The surface that this antibody Fv covers on its target, a DUF6504 domain-containing protein from Chloroflexota, is built from strands and neighbouring loops, with aromatic and aliphatic side chains set among charged ones.

Target sequence: MTRLLQPAERITVDLEDGAPVRFVWRGRDHRVLYLVNRWRADAEWWRVRQWREHYKLITDSGLLLVIYYDLSREAWYVQQVYD

Starting Fv: VH: DVQLQESGPSLVKPSQTLSLTCSVTGDSISRHQWSWIRKFPGNRLEYMGYVSFSGSTYYNPSLKSRISITRDTSKNQYYLDLNSVTTEDTATYYCANLGNGYWGQGTLVTVSA VL: DIVLTQSPATLSVTPGNSVSLSCRASQSIGDALHWYQQKSHESPRLLIKFNNELQSGIPSRFSGSGSGTDFTLSINSVETEDFGMYFCQQVDSLPYTFGGGTKLEIK

All structures and changes in binding here are predictions, not measurements. Numbering is sequential along each chain. Binder residues are marked heavy-chain or light-chain, and unmarked residues are the target's. Each variant is made from the reference, the best design so far.

## Variant 1

Light-chain D31W+L94F replaces a CDR-L1 aspartate salt-bridged to Arg73 and a CDR-L3 leucine grazing Val48. The predicted result is a loss of binding relative to the reference, and both swaps are dropped. No reliable pose emerges, so lost charge pairing and added bulk are only possible causes.

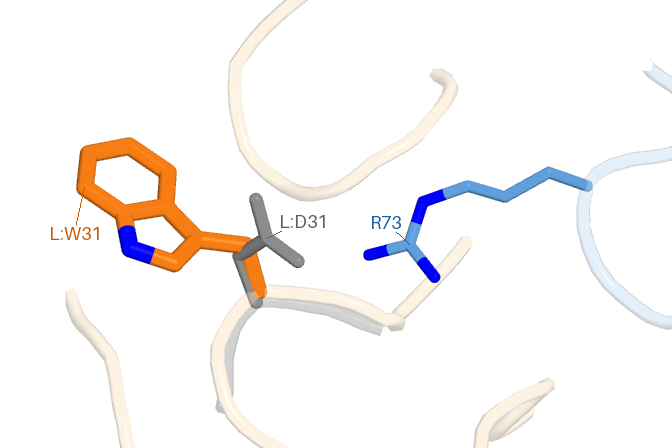
Light-chain D31W is overlaid on the earlier pose beside Arg73, with the old side chain gray, the new one orange and the target blue. Dashes in these pictures mark polar contacts in a single prediction; the discussion ignores those that don't recur across predictions.

## Variant 2

Heavy-chain F53L+N97V changes a CDR-H2 phenylalanine lying against Leu15, Gly18, Tyr69 and Trp76, and a CDR-H3 asparagine brushing Glu74. Binding is expected to stay about level, so the reference stands. Leucine keeps all those contacts but Gly18, and valine remains marginal. A smaller hydrophobic side chain seems tolerable on this patch, at least in this pairing.

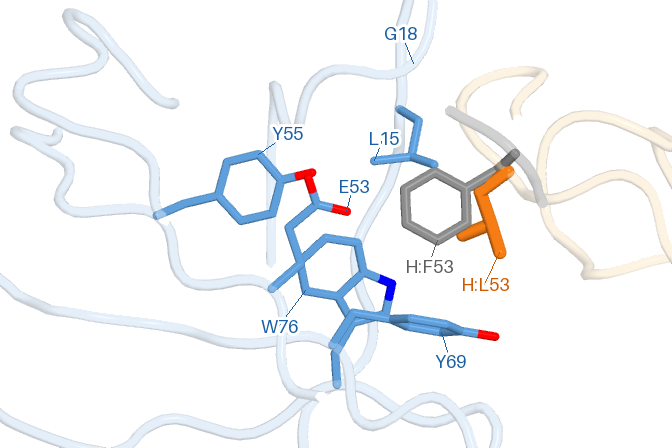
Heavy-chain F53L is shown with Leu15, Gly18, Tyr69 and Trp76.

## Variant 3

Heavy-chain Y50W enlarges a CDR-H2 ring resting on Leu71. After this swap, modelled affinity roughly matches the reference, which is retained. Tryptophan also rests on Leu71, while light-chain Asp31 loses its salt bridge to Arg73. The larger ring apparently offers no net benefit.

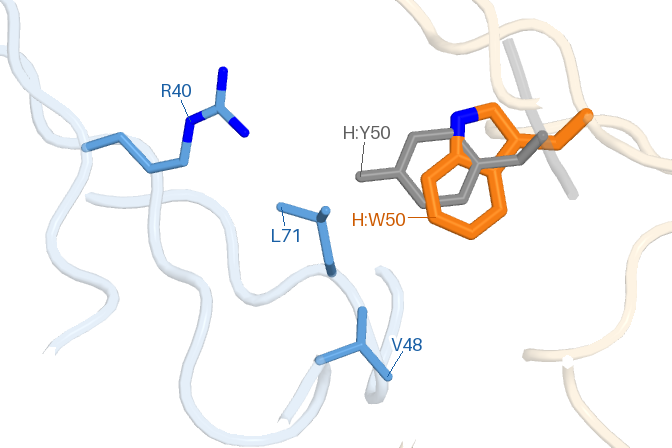
Heavy-chain Y50W is shown with Arg40, Val48 and Leu71.

## Variant 4

Heavy-chain N97L + light-chain F50W alters the asparagine near Glu74 and a CDR-L2 ring lying against Arg73. Affinity is estimated to be lower than the reference's, and neither swap is kept. The pose is too uncertain to explain why, though tryptophan might fit poorly beside the arginine.

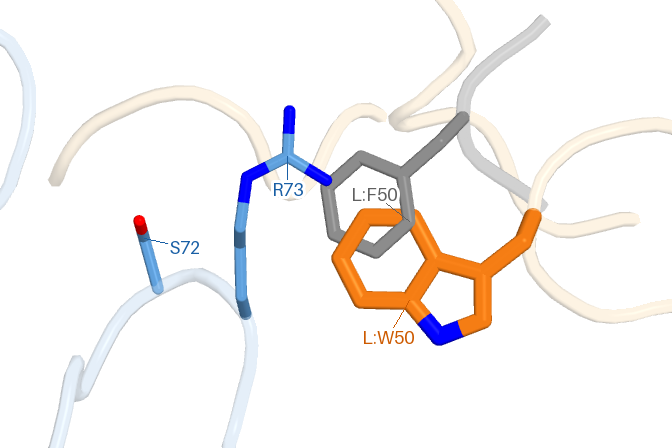
Light-chain F50W is shown with Ser72 and Arg73.

## Variant 5

Heavy-chain Y50L+L98K + light-chain S93D replaces the tyrosine on Leu71, a leucine grazing Glu74 and a serine grazing Arg49. The computed result is a gain in binding, making this the reference.

The new leucine still meets Leu71, lysine hardly reaches Glu74, and aspartate settles against Arg49. Elsewhere, heavy-chain Ser52 and heavy-chain Tyr58 gain hydrogen bonds to Glu53 and Arg40 respectively, and heavy-chain Phe53 reaches Tyr55. Negative charge beside Arg49 plausibly helps, but the swaps' effects cannot be separated.

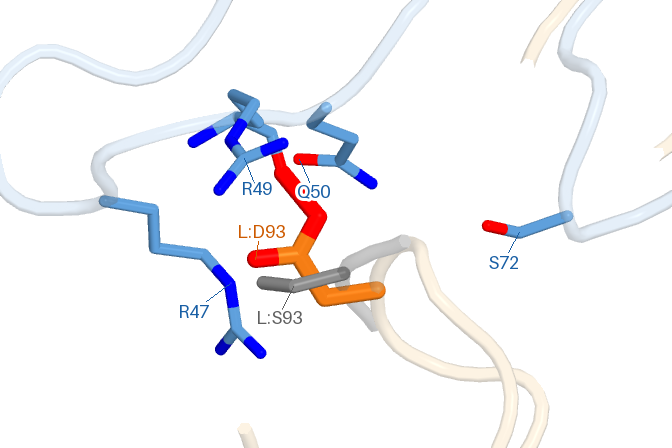
Light-chain S93D is shown with Arg47, Arg49, Gln50 and Ser72.

## Variant 6

Heavy-chain S54T + light-chain F50A+L94N changes a serine hydrogen-bonded to Arg38 and Glu53, the ring on Arg73, and a leucine now against Trp51. Binding is expected to fall far below the reference, so all three are discarded. There is no dependable pose, but stripping nonpolar surface from two contacts could be costly, as could crowding the serine's position.

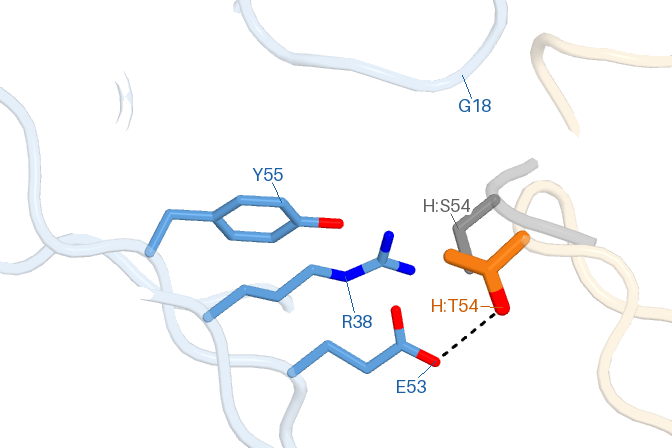
Heavy-chain S54T is shown with Gly18, Arg38, Glu53 and Tyr55.

## Variant 7

Heavy-chain S56H+K98L replaces a CDR-H2 serine just within reach of Arg38, Arg40 and Glu53, and reverts the lysine near Glu74. The binder is predicted to gain affinity and becomes the reference.

Histidine lies against Arg40 while the restored leucine stays peripheral, suggesting that the ring's reach helps. Heavy-chain Gln33 now meets Tyr69, and Arg10 gains packing from light-chain Phe50 and a salt bridge from light-chain Glu53. In exchange, heavy-chain positions 50, 52 and 53 lose their respective contacts with Leu71, Glu53 and Tyr55.

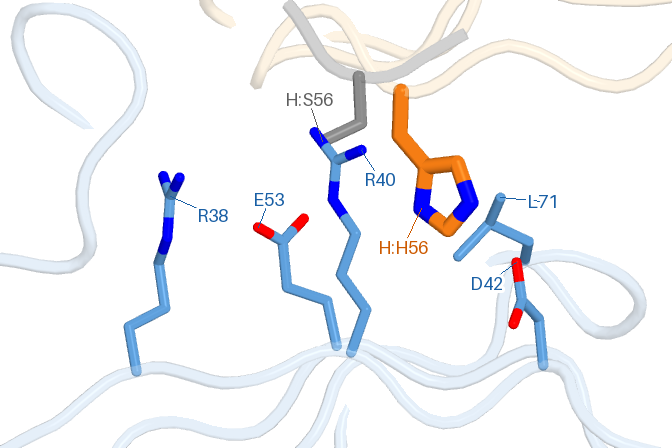
Heavy-chain S56H is shown with Arg38, Arg40 and Glu53.

## Variant 8

Heavy-chain S30T+S52T adds a methyl group to two serines, one in CDR-H1 skimming Leu15, Asp17 and Gly18, the other in CDR-H2 skimming Glu53. Estimated affinity is higher, and this becomes the reference. The threonines press against Asp17 and Leu71 respectively, although light-chain Phe50 leaves Arg10. Either methyl may fill a small gap without sacrificing the hydroxyl.

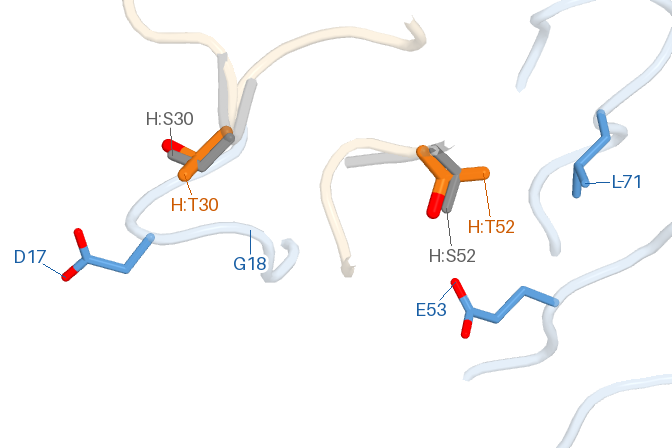
Heavy-chain S30T+S52T is shown with Asp17, Gly18, Glu53 and Leu71.

## Variant 9

Light-chain Y96T removes a CDR-L3 tyrosine that leans on Ser72 and hydrogen-bonds to the backbone of Leu71 and Ser72. The prediction is a gain in binding, so the swap joins the reference.

Threonine makes no lasting target contact. However, heavy-chain Gln33 gains a hydrogen bond to Glu74, light-chain Phe50 returns to Arg10, and light-chain Val91 meets Arg73. Removing a bulky ring, even a well-connected one, may let its neighbours seat better.

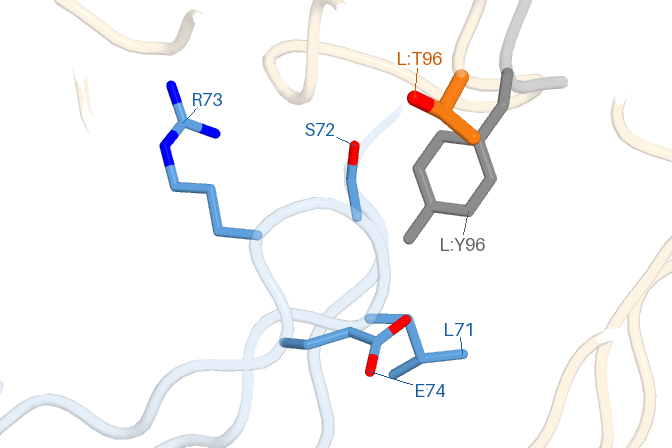
Light-chain Y96T is shown with Leu71, Ser72, Arg73 and Glu74.

## Variant 10

Heavy-chain F53L+N97Q changes the ring on Leu15, Gly18, Tyr69 and Trp76, and the asparagine near Glu74. Binding is expected to decrease, and the reference stays. Leucine again misses Gly18 and glutamine scarcely meets Glu74, while heavy-chain Gln33 trades its Tyr69 hydrogen bond for packing on Leu71. Since heavy-chain F53L was tolerated earlier, the new glutamine or the changed background may be responsible.

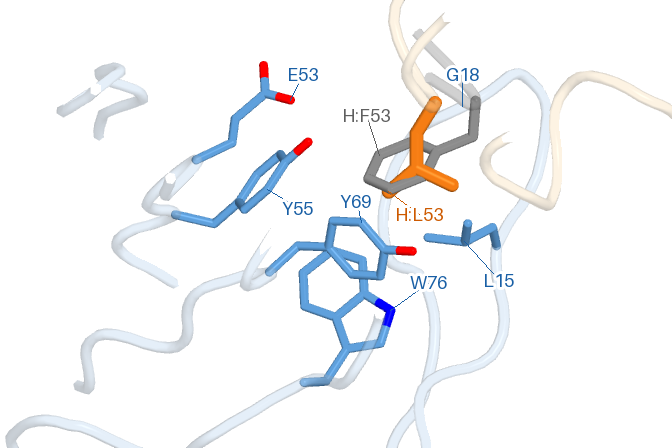
Heavy-chain F53L is shown among Leu15, Gly18, Tyr69 and Trp76.

## Variant 11

In heavy-chain H56E + light-chain D93I+L94Q, the outgoing histidine hydrogen-bonds to Arg38 and Arg40, and the aspartate to Trp51 and, by its backbone, Ser72. The leucine covers Trp51 and Ser72, its backbone bonding to Arg49. Modelled affinity drops, leaving the reference unchanged.

Glutamate forms a salt bridge with Arg40 but sits near the like-charged Glu53. Isoleucine meets Val48, glutamine retains only Ser72, and light-chain Asp92 gains a hydrogen bond to Gln50. Repulsion and the lost Trp51 contacts probably outweigh the additions.

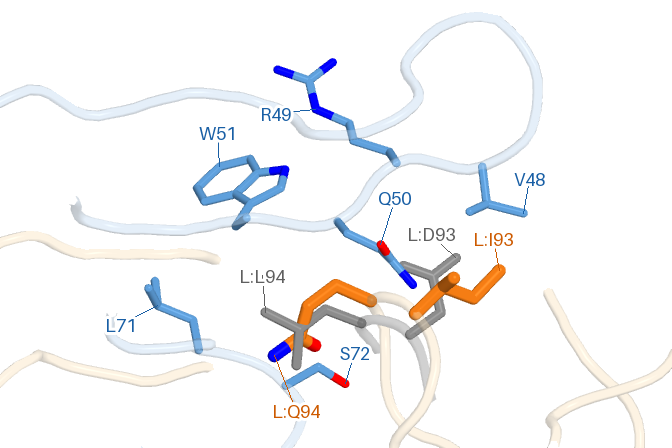
Light-chain D93I+L94Q is shown with Val48, Arg49, Trp51 and Ser72.

## Variant 12

Heavy-chain H32N changes a CDR-H1 histidine with no persistent target contact. Affinity is estimated to be close to the reference's, and the swap is not adopted. Asparagine merely brushes Leu15, consistent with a peripheral position.

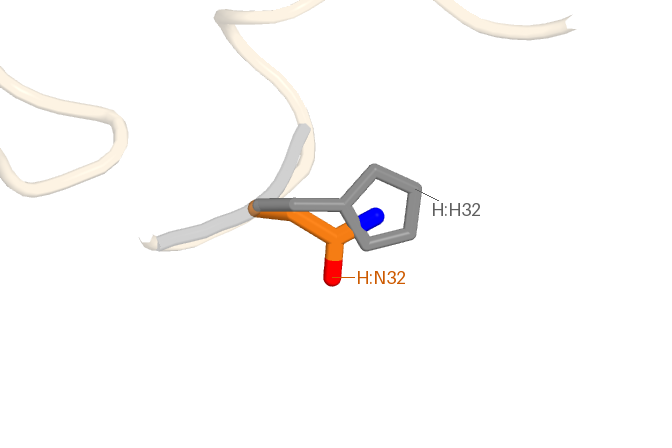
Heavy-chain H32N is shown with no target residue near enough to draw.

## Variant 13

Heavy-chain T30A+H56N + light-chain E53Q replaces the threonine on Asp17, whose backbone bonds to Gly18, the histidine on Arg38 and Arg40, and the glutamate paired with Arg10. The computed result is a loss of binding, so the reference holds.

Alanine only grazes Gly18, and glutamine only grazes Arg10. Asparagine keeps Arg40 and hydrogen-bonds to Glu53 instead of Arg38. Lost packing and the missing salt bridge are both plausible causes.

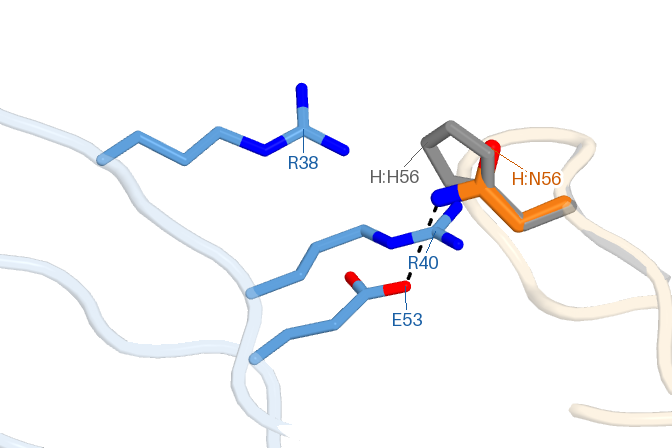
Heavy-chain H56N is shown with Arg38, Arg40 and Glu53.

## Variant 14

Heavy-chain Q33R+F53D replaces a CDR-H1 glutamine hydrogen-bonded to Tyr69, Glu74 and the Leu71 backbone, along with the ring on the Leu15, Tyr69 and Trp76 patch. Binding is expected to decrease sharply from the reference, and the pair is dropped.

Arginine stays against Tyr69 but bonds to Glu53 and Tyr55, while aspartate retains only Gly18. Charge on a nonpolar patch and loss of the glutamine's network likely outweigh the new contacts, including those gained elsewhere with Glu74 and Leu71.

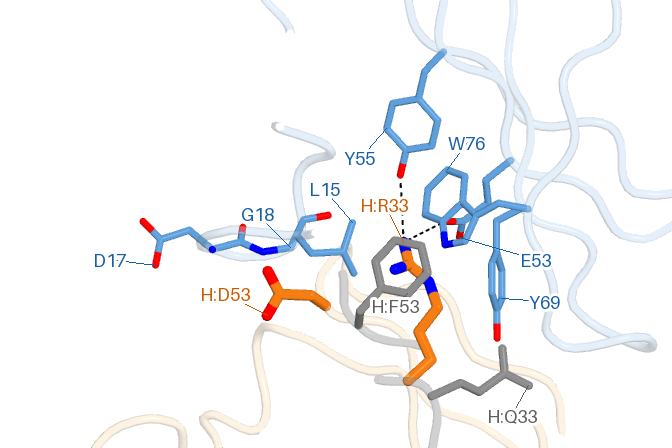
Heavy-chain Q33R+F53D is shown with Leu15, Gly18, Glu53, Tyr55, Tyr69 and Trp76.

## Variant 15

Heavy-chain T30A+Q33R changes the threonine on Asp17 and Gly18, and the glutamine linking Tyr69, Leu71 and Glu74. Predicted affinity falls far below the reference, which is kept. Alanine makes only faint contact. Arginine lies on Tyr69 and forms a salt bridge with Glu74, and heavy-chain His56 reaches Asp42 and Leu71. Both variants carrying this arginine fare very poorly, suggesting that a salt bridge cannot replace the glutamine's bonds, though the swap is never tested alone.

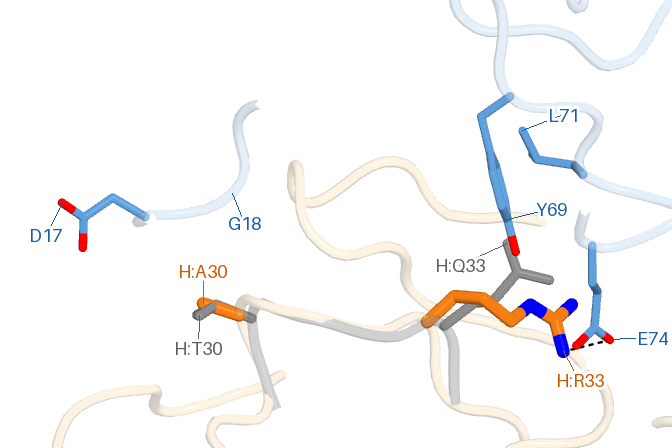
Heavy-chain T30A+Q33R is shown with Asp17, Gly18, Tyr69, Leu71 and Glu74.

## What the predictions favor

The best design is variant 9, predicted to bind far better than the start. It carries heavy-chain S30T+Y50L+S52T+S56H and light-chain S93D+Y96T.

Final Fv: VH: DVQLQESGPSLVKPSQTLSLTCSVTGDSITRHQWSWIRKFPGNRLEYMGLVTFSGHTYYNPSLKSRISITRDTSKNQYYLDLNSVTTEDTATYYCANLGNGYWGQGTLVTVSA VL: DIVLTQSPATLSVTPGNSVSLSCRASQSIGDALHWYQQKSHESPRLLIKFNNELQSGIPSRFSGSGSGTDFTLSINSVETEDFGMYFCQQVDDLPTTFGGGTKLEIK

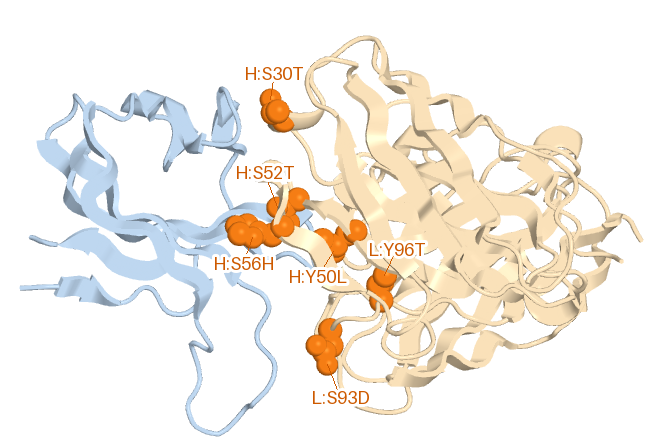
The final complex is shown with the target pale blue, the binder pale orange and side chains changed from the start as orange spheres.

On the heavy chain, the predictions favor a neutral amide at 33 to link Tyr69, Leu71 and Glu74, and a hydrophobic side chain at 53 over Leu15, Tyr69 and Trp76. Threonines suit heavy-chain 30 and 52, while hydrogen-bonding serine and histidine at heavy-chain 54 and 56 serve Arg38 and Arg40.

On the light chain, they favor phenylalanine at 50 against Arg10 and Arg73, and acids at 53 and 92 to pair with those arginines. Light-chain 93 and 94 hold Trp51 with aspartate and leucine, and light-chain 96 does better with a small threonine than with tyrosine.

Judging from combined swaps, the predictions disfavor arginine at heavy-chain 33, acids at heavy-chain 53 or 56, alanine at heavy-chain 30, and replacement of light-chain Phe50 or light-chain Leu94.